Designing a minibinder for a Thermococcaceae nucleotidyl transferase domain

The surface the binder covers spans a helix, neighbouring loops and short stretches of strand, and it mixes acidic side chains with aromatic and aliphatic ones. It belongs to the target, a polymerase nucleotidyl transferase domain-containing protein from Thermococcaceae.

Target sequence: MSFKQLKELVDRIVKYLNGDVTVILFGSYARGDYNRTSDFDIVVISDRLDGNPLERTKPLYALNEDFLPVDIIAYTREEFLKALENLSPTALDAISYGKVLYDDGFYKIAREKFEELKRKGLRKGKYWMIRGY

Starting minibinder, 86 residues: GLSPEEKRVVKRILKYVYTAIARAEVGGLENALEKLLKKLRELKAPSSEAFKKIAIKLIKEMEENSNLTPRMKKIVKKLIEKIEEI

A model of the two together, with the target as the first chain:
């Protein structure tokens, strides 16, 4: 039911961005520890997004016709890779355990960056860190 | 202060308001308002007067920090009226 509405939202986002997008579910719904009050958490990665983060998310929320309780975090491709390098919890969570809902080919690039960081000592305990920093 | 439950409800109200504003901006004002009001009724929000005042204050702050059209401001006004009825 709720996952059906999420798929419908993602389909609208993909159409809006002409297929040039990668969408990843993370957070409690991706981990499987959600409850009735949990929001969906998705990252939307596309170079068709412009403007500052607030302006770029408004059109995505306009596609949420059923008012699904969702948090949408939007990145360009370069912003997402930089967020990984800067140890963003959102970006690292999404790439480490997230469920890919749609992929335009960027996911492999993002995973390669994540694996590179792991080779440089990236680990997660209570929070993400790199040994020696 | 708000309880953890009240904070969660307020956050969800703000997300619904933001969604309604975004949808109205692309020409769906009547539909966005109808769905917003339906979602607010489904929340079963606490009815304390303190909670209502805090929620209304936060919604007004969001309105002030957004570049809303006059049409969008009407949506916000109707939302506040609905919260006061709870």
């Amino acid at each position: 039911m709720s996952f059906k509405q999420l798929k419908e939202l993602v389909d609208r986002i993909v159409k809006y961005l002409n297929g040039d997008v990668t969408v990843i579910l993370f957070g409690s719904y991706a981990r499987g520890d959600y409850n009735r009050t949990s929001d969906f958490d998705i990252v939307v990665i596309s170079d068709r997004l412009d403007g500052n983060p607030l302006e770029r998310t408004k059109p995505l929320y306009a596609l949420n016709e059923d008012f699904l309780p969702v948090d949408i975090i939007a990145y360009t491709r370069e912003e997402f890779l930089k967020a990984l390098e800067n140890l963003s919890p959102t970006a690292l969570d999404a790439i480490s355990y997230g469920k890919v809902l749609y992929d335009d080919g960027f996911y492999k690039i993002a995973r390669e960056k994540f694996e590179e960081l792991k080779r440089k000592g990236l680990r997660k305990g209570k929070y993400w860190m790199i040994r020696g920093y | 202060g708000l309880s953890p439950e009240e904070k969660r409800v307020v956050k969800r109200i703000l997300k619904y308001v933001y969604t309604a504003i975004a949808r109205a901006e692309v020409g769906g004002l009547e539909n966005a308002l109808e769905k917003l009001l339906k979602k607010l009724r489904e929340l079963k929000a606490p009815s304390s007067e303190a909670f209502k005042k805090i929620a209304i204050k936060l919604i007004k702050e969001m309105e002030e920090n957004s570049n809303l059209t006059p049409r969008m401001k009407k949506i916000v006004k109707k939302l506040i009226e609905k919260i006061e009825e709870i």

All structures and effects on binding here are computed from a modelled interface, not measured. Each design is compared with the parent sequence, meaning the best one so far, and substitutions are always in the binder.

1. Does the design with arginine in place of Tyr18 lose affinity for the target? Prediction: No, it gains affinity. The starting binder has no reliable modelled placement. Arg18, on helix 1, now lies against and hydrogen-bonds to target Tyr61, hydrogen-bonds to the backbone of target Val70, and forms a salt bridge with target Asp71. A long, positive side chain plausibly suits a site where a ring adjoins an acid. This design becomes the parent sequence.

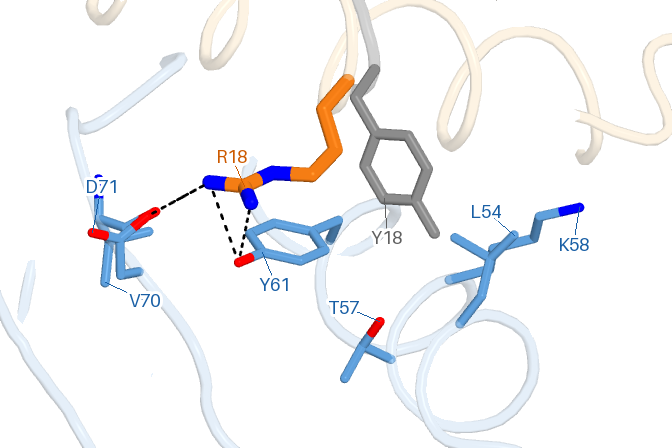
Arginine (orange) in place of Tyr18 (gray), with target residues including Tyr61, Val70 and Asp71 in blue. The close-ups each come from a single predicted structure, whose polar contacts are dashed; some don't hold up in repeat predictions, and the text doesn't count them.

2. How do glycine in place of Arg8 and tyrosine in place of Arg12 alter the interaction? Prediction: It is greatly diminished. In the parent's helix 1, Arg8 rests on target Thr37, while Arg12 hydrogen-bonds to that residue's backbone, pairs with target Asp39 and touches target Pro69. The new design cannot be placed reliably. Lost positive charge and a helix loosened by glycine are both possible causes. Neither substitution is kept.

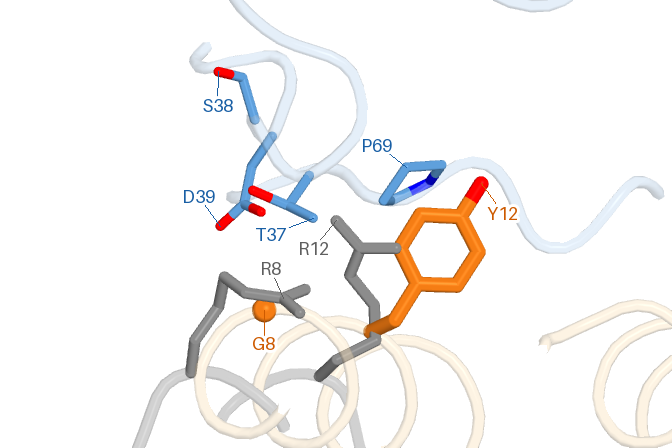
Glycine in place of Arg8 and tyrosine in place of Arg12, with target Thr37, Asp39 and Pro69.

3. With isoleucine in place of Ala20, does the binder hold the target more tightly or more loosely? Prediction: Far more loosely. Ala20, on helix 1, sits against target Phe67, and with isoleucine no dependable arrangement emerges. There is probably too little room beside the ring for a branched side chain. Alanine stays.

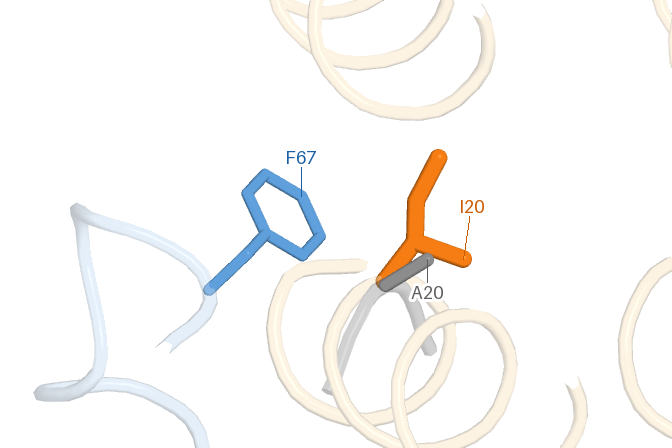
Isoleucine in place of Ala20, with target Phe67.

4. Is the design with isoleucine in place of Lys15 going to bind worse? Prediction: No, better. Lys15, on helix 1, forms salt bridges with target Asp39 and Asp71, whereas isoleucine packs against target Asp39, Pro69, Val70 and Asp71. Binder Lys11 now pairs with target Asp41 and Asp71, although binder Arg18 loses its bond to target Val70 and binder Leu36 leaves target Phe67. The gain may come from nonpolar packing at position 15 while a neighbour takes over the charge pairing. Ile15 is carried forward.

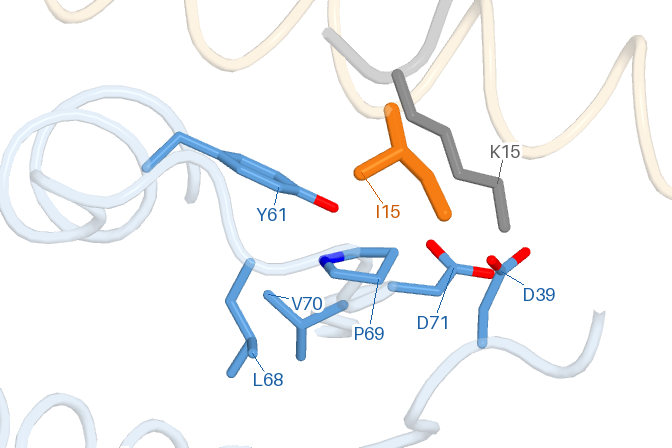
Isoleucine in place of Lys15, with target Asp39, Pro69, Val70 and Asp71.

5. Do histidine in place of Ile15 and asparagine in place of Thr19 make a stronger binder or a weaker one? Prediction: A much weaker one. In the parent, Thr19 hydrogen-bonds to target Asn64 and touches target Phe67, a turn along helix 1 from Ile15. The new design has no trustworthy placement. More polar side chains may fit this patch poorly, but their effects cannot be separated. The parent sequence stands.

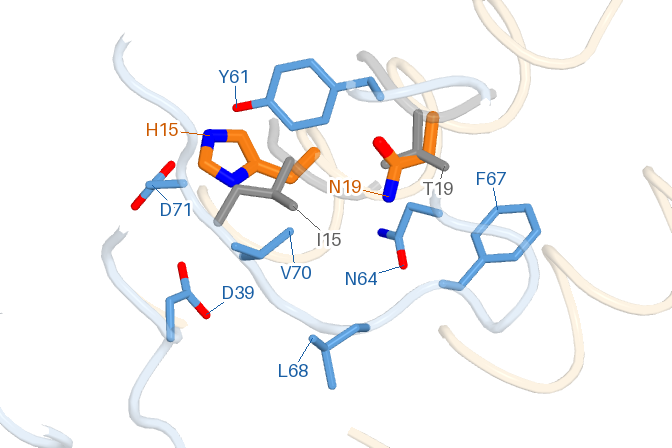
Histidine in place of Ile15 and asparagine in place of Thr19, with target Asp39, Asn64, Phe67 and Asp71.

6. What is the consequence for binding of leucine in place of Ala45 and lysine in place of Asn65? Prediction: Enhanced binding. Binder position 45, in a loop, has no lasting target contact either way. On helix 3, Asn65 only grazes target Leu54, while the longer lysine packs against it. Binder Arg18 also moves its hydrogen bond from target Tyr61 to target Thr57. Neither substitution can be credited alone, and both are kept.

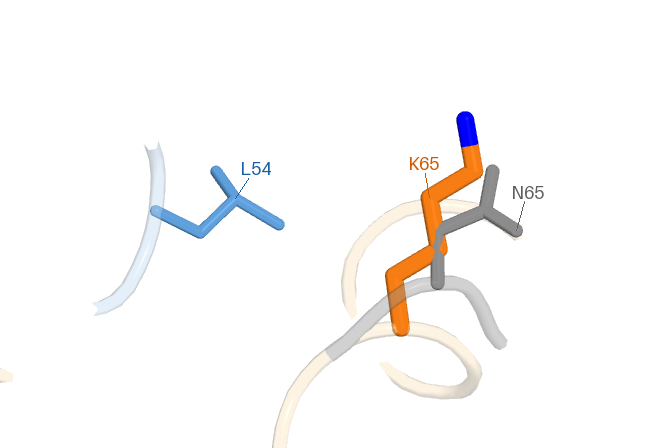
Lysine in place of Asn65, with target Leu54.

7. Does the design with methionine in place of Lys35 lose affinity? Prediction: No, affinity is roughly preserved. Lys35, on helix 2, hydrogen-bonds to the backbone of target Glu65 and leans on target Phe67. Methionine keeps only the ring contact, suggesting that the hydrogen bond adds little or that nonpolar packing offsets its loss. The parent sequence is unchanged.

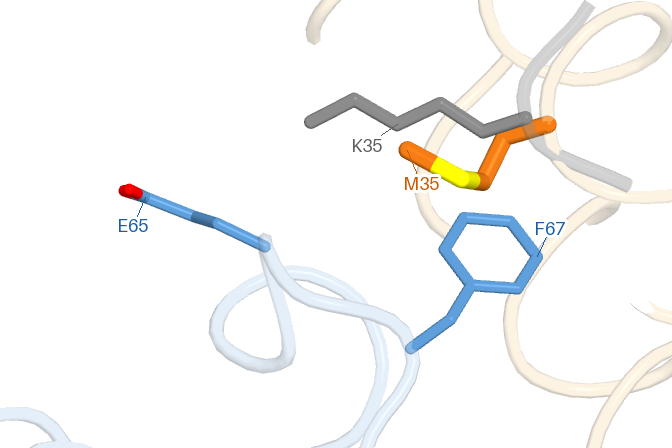
Methionine in place of Lys35, with target Glu65 and Phe67.

8. How does methionine in place of Lys35, together with glutamine in place of Met72, alter the interaction? Prediction: It is enhanced. Met35 again keeps only the contact with target Phe67. The backbone of binder Asn67 gains a hydrogen bond to target Glu55, while binder Arg8 and Arg12 lose hydrogen bonds to target Thr37 and Ser38 respectively, and binder Glu25 stops packing against target Lys58. Comparison with design 7 points to Gln72, alone or in concert with Met35. Yet this helix 4 position has no persistent target contact, so the cause is unclear. Both substitutions join the parent sequence.

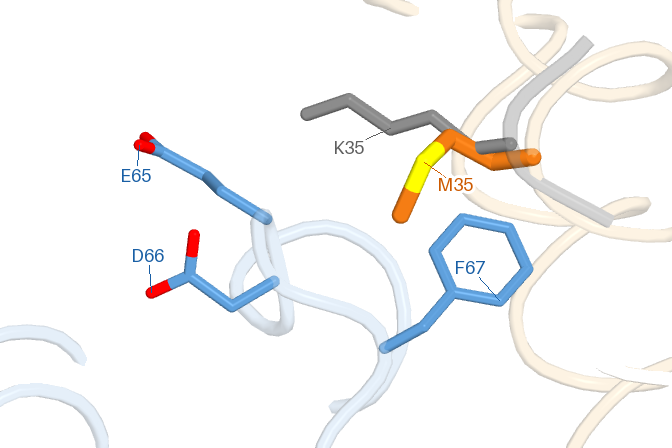
Methionine in place of Lys35, with target Glu65, Asp66 and Phe67.

9. With alanine in place of Arg8 and arginine in place of Ala22, is binding tighter or looser? Prediction: Far looser. On the parent's helix 1, Ala22 nestles among target Lys58, Tyr61 and Ala62, and Arg8 touches target Thr37. No reliable complex emerges after the change. Arginine may crowd the target's helix, though losing Arg8 could also matter. Both substitutions are dropped.

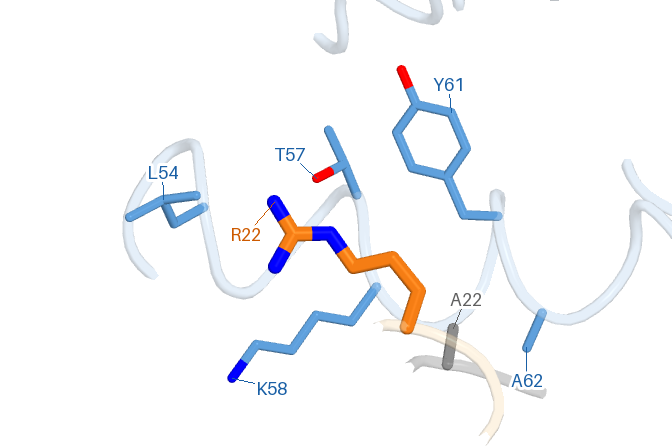
Arginine in place of Ala22, with target Lys58, Tyr61 and Ala62.

10. Is the design with alanine in place of Arg18 going to bind worse? Prediction: Yes, worse. Alanine still touches target Tyr61 but cannot hydrogen-bond to target Thr57. Arginine's reach and charged tip therefore seem to add something beyond simple contact with the ring. Arg18 stays.

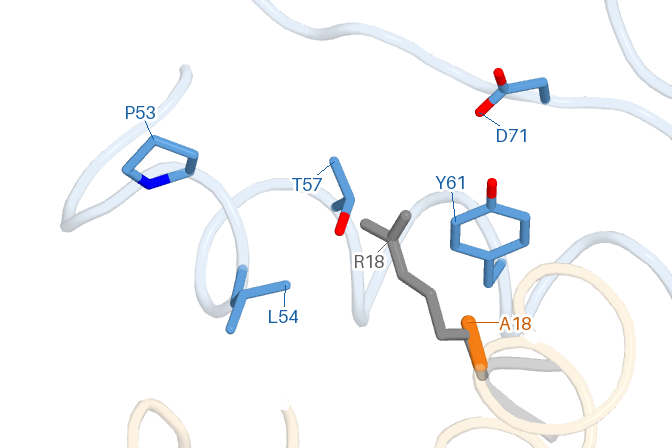
Alanine in place of Arg18, with target Thr57, Tyr61 and Asp71.

11. Which better describes the design with glutamate in place of Arg18 and asparagine in place of Lys65, stronger or weaker? Prediction: Much weaker. Glu18 rests on target Tyr61 without the bond to target Thr57, and position 65 only skims target Leu54 in both parent and variant. Binder Arg8 and Asn67 also lose their contacts with target Thr37 and Glu55 respectively. Repulsion between Glu18 and target Asp71 is plausible, though Asn65 may share the blame. Neither is kept.

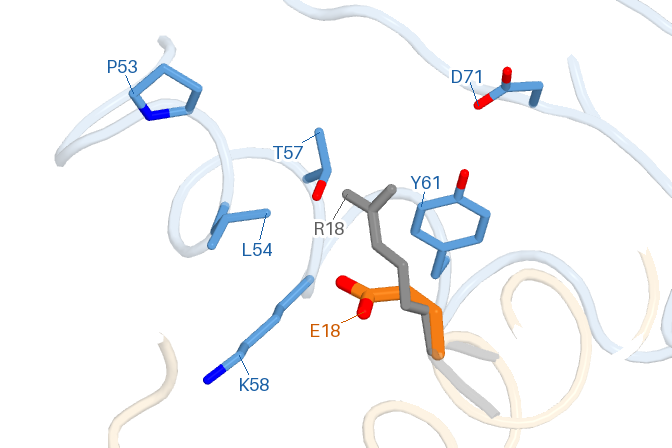
Glutamate in place of Arg18, with target Thr57, Tyr61 and Asp71.

12. In summary, what does aspartate in place of Ile15 mean for binding? Prediction: Greatly reduced binding. Ile15 lies against target Asp39, Pro69, Val70 and Asp71, whereas the aspartate design finds no convincing placement. A short, negative side chain probably sacrifices packing and repels the target's acids. Ile15 remains.

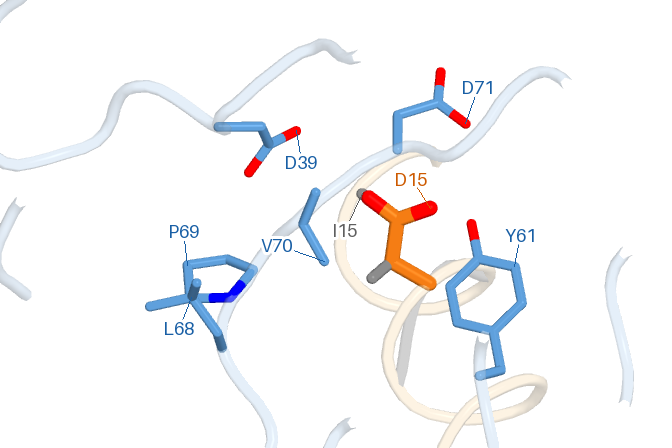
Aspartate in place of Ile15, overlaid on the parent's pose, with target Asp39, Pro69, Val70 and Asp71.

13. Does the design with alanine in place of Lys11 and tryptophan in place of Val26 lose affinity? Prediction: Yes, a great deal. Both positions lie on helix 1. Lys11 forms salt bridges with target Asp39, Asp41 and Asp71, while alanine scarcely reaches Asp39. Val26 touches target Ala62, and tryptophan adds target Tyr16 and Pro59. Binder Asn67 also loses its bond to target Glu55. Lost charge pairing may outweigh the wider contact, or the large ring may itself fit badly. The parent sequence stands.

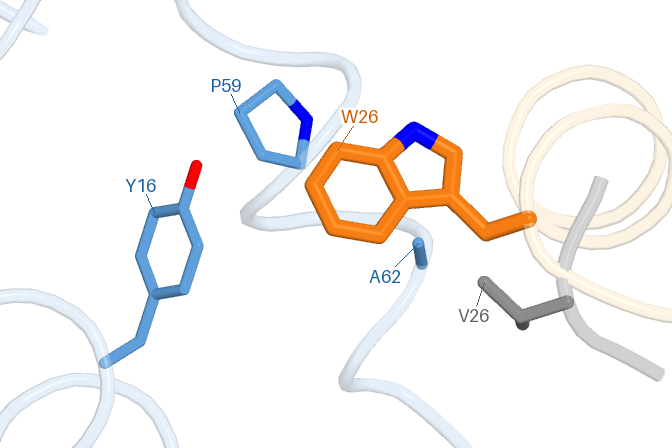
Tryptophan in place of Val26, with target Tyr16, Pro59 and Ala62.

14. How do asparagine in place of Arg8 and arginine in place of Ile15 alter the interaction? Prediction: It is sharply diminished. Asn8 adds a hydrogen bond to target Thr37, and Arg15 pairs with target Asp39 and Asp71. However, position 15 leaves target Pro69, and binder Lys11 loses its salt bridges to target Asp39 and Asp41. Arg15 may compete with Lys11 for the acidic patch, although its effect is not isolated. Neither substitution is kept.

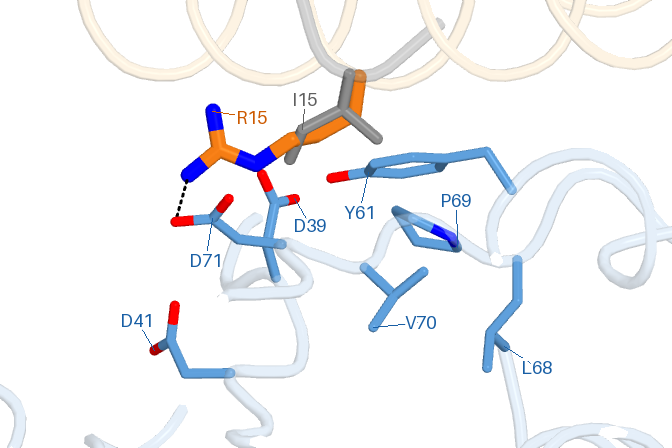
Arginine in place of Ile15, with target Asp39, Asp41, Pro69 and Asp71.

15. Is the design with methionine in place of Lys11 going to bind worse? Prediction: Yes, worse. The salt bridges to target Asp39, Asp41 and Asp71 give way to a glancing contact with Asp39. Methionine is nearly as long as lysine but neutral, which suggests that charge is what counts here. Lys11 stays.

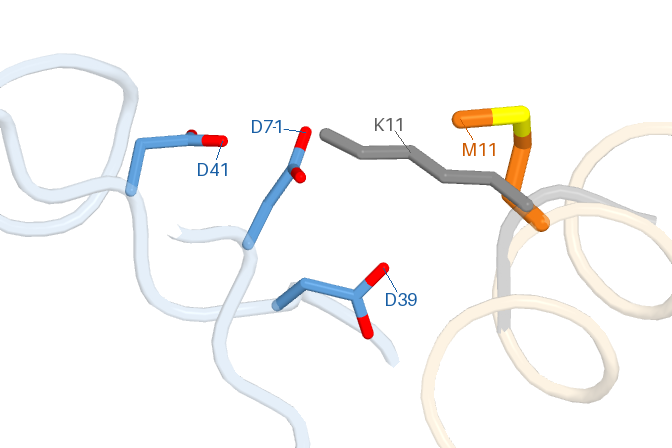
Methionine in place of Lys11, with target Asp39, Asp41 and Asp71.

16. With lysine in place of Arg23 and glutamine in place of Lys39, does the design bind more tightly or more loosely? Prediction: Far more loosely. Arg23, on helix 1, hydrogen-bonds to the backbone of target Ala62 and packs against target Ala62, Glu65 and Phe67. Lysine loses that bond but forms a salt bridge with Glu65. On helix 2, either residue at position 39 touches target Phe67. Arginine's broad, hydrogen-bonding tip may be hard to replace, and the charge lost at position 39 may also count. Both substitutions are dropped.

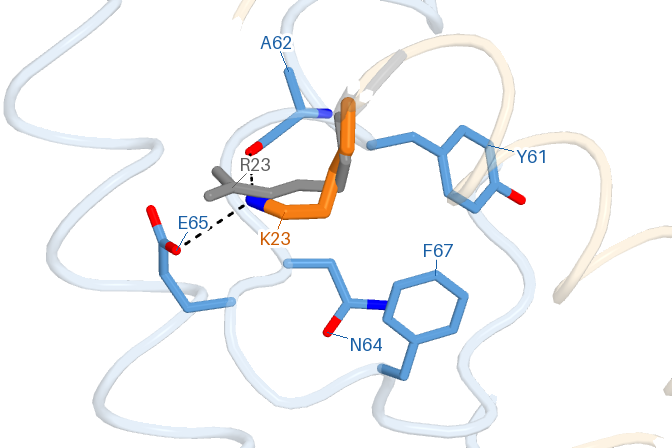
Lysine in place of Arg23, with target Ala62, Glu65 and Phe67.

17. Do glutamine in place of Lys39 and asparagine in place of Lys65 give a stronger binder or a weaker one? Prediction: A weaker one. Gln39 trades packing against target Phe67 for a hydrogen bond to its backbone, and position 65 still only brushes target Leu54. Binder Tyr16 also leaves Phe67, binder Arg8 leaves target Thr37, and binder Arg12 exchanges its salbridge-forming contact with target Asp39 for a bond to the backbone of target Ser38. Poorer cover of the Phe67 ring may contribute, but either substitution could be responsible. Neither is kept.

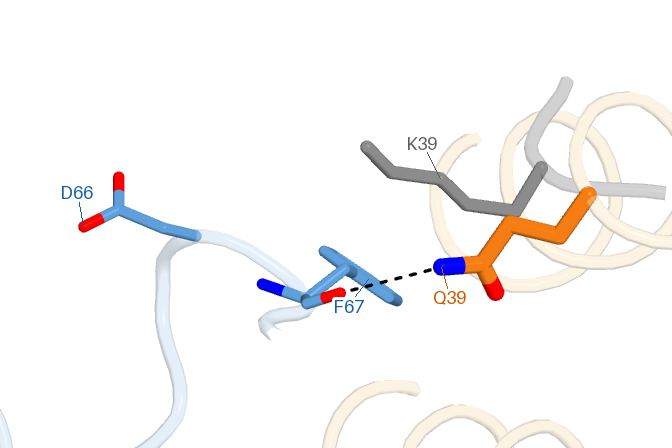
Glutamine in place of Lys39, with target Asp66 and Phe67.

18. What is the consequence for binding of lysine in place of Ile15 and lysine in place of Met35? Prediction: Greatly reduced binding. Lys15 regains its salt bridges with target Asp39 and Asp71, and Lys35 its bond to the backbone of target Glu65. Binder Lys11, however, loses target Asp41 and Asp71. This mirrors design 4 and again suggests competing positive charges, though Lys35 may contribute. The parent sequence is unchanged.

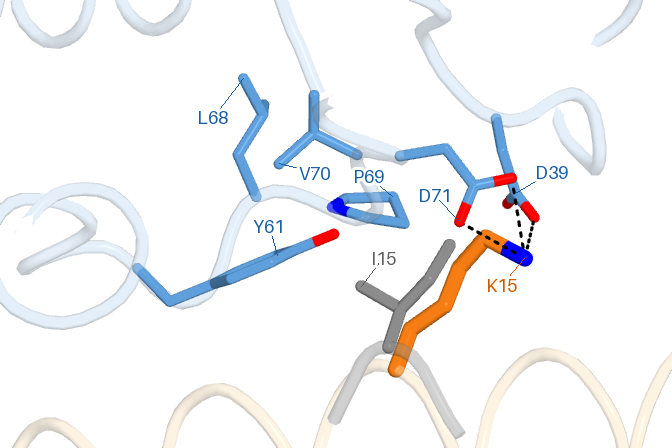
Lysine in place of Ile15, with target Asp39, Pro69, Val70 and Asp71.

The best overall is design 8, which has a confidently modelled interface and is predicted to bind far better than the start. It carries Ile15, Arg18, Met35, Leu45, Lys65 and Gln72.

Final sequence: GLSPEEKRVVKRILIYVRTAIARAEVGGLENALEMLLKKLRELKLPSSEAFKKIAIKLIKEMEEKSNLTPRQKKIVKKLIEKIEEI

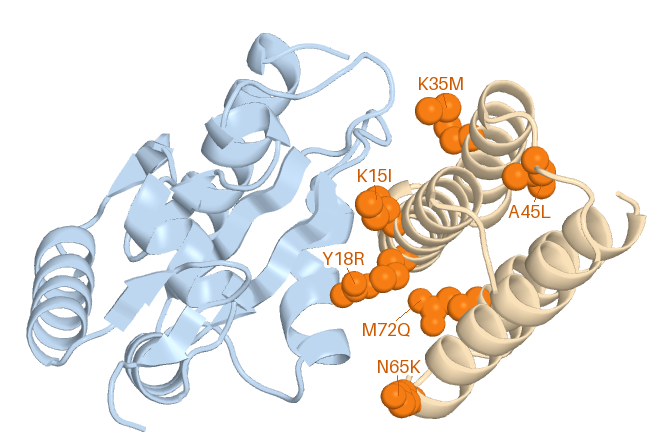
The final complex, with the target in pale blue, the binder in pale orange and side chains that differ from the start as orange spheres.

The predictions favor an interface carried mainly by binder helix 1. Positive side chains at binder positions 11 and 12 meet the target's aspartates, with nonpolar isoleucine beside them at 15. Arginine is favored at 18, against target Thr57 and Tyr61, and probably at 23, against target Ala62. Binder Tyr16, Thr19, Ala20 and Arg23 surround target Phe67, joined by Met35 and Lys39 from helix 2. Position 20, and probably 22, is best kept small. Binder Leu45, Lys65 and Gln72 are worth retaining, although their contacts do little to explain why.

The predictions argue against acids at binder positions 15 and 18, a positive charge at 15 that may compete with Lys11, a neutral residue at 11, and bulk where alanine sits close to the target. An added salt bridge or a wider contact is not enough for better predicted binding if existing interactions are given up.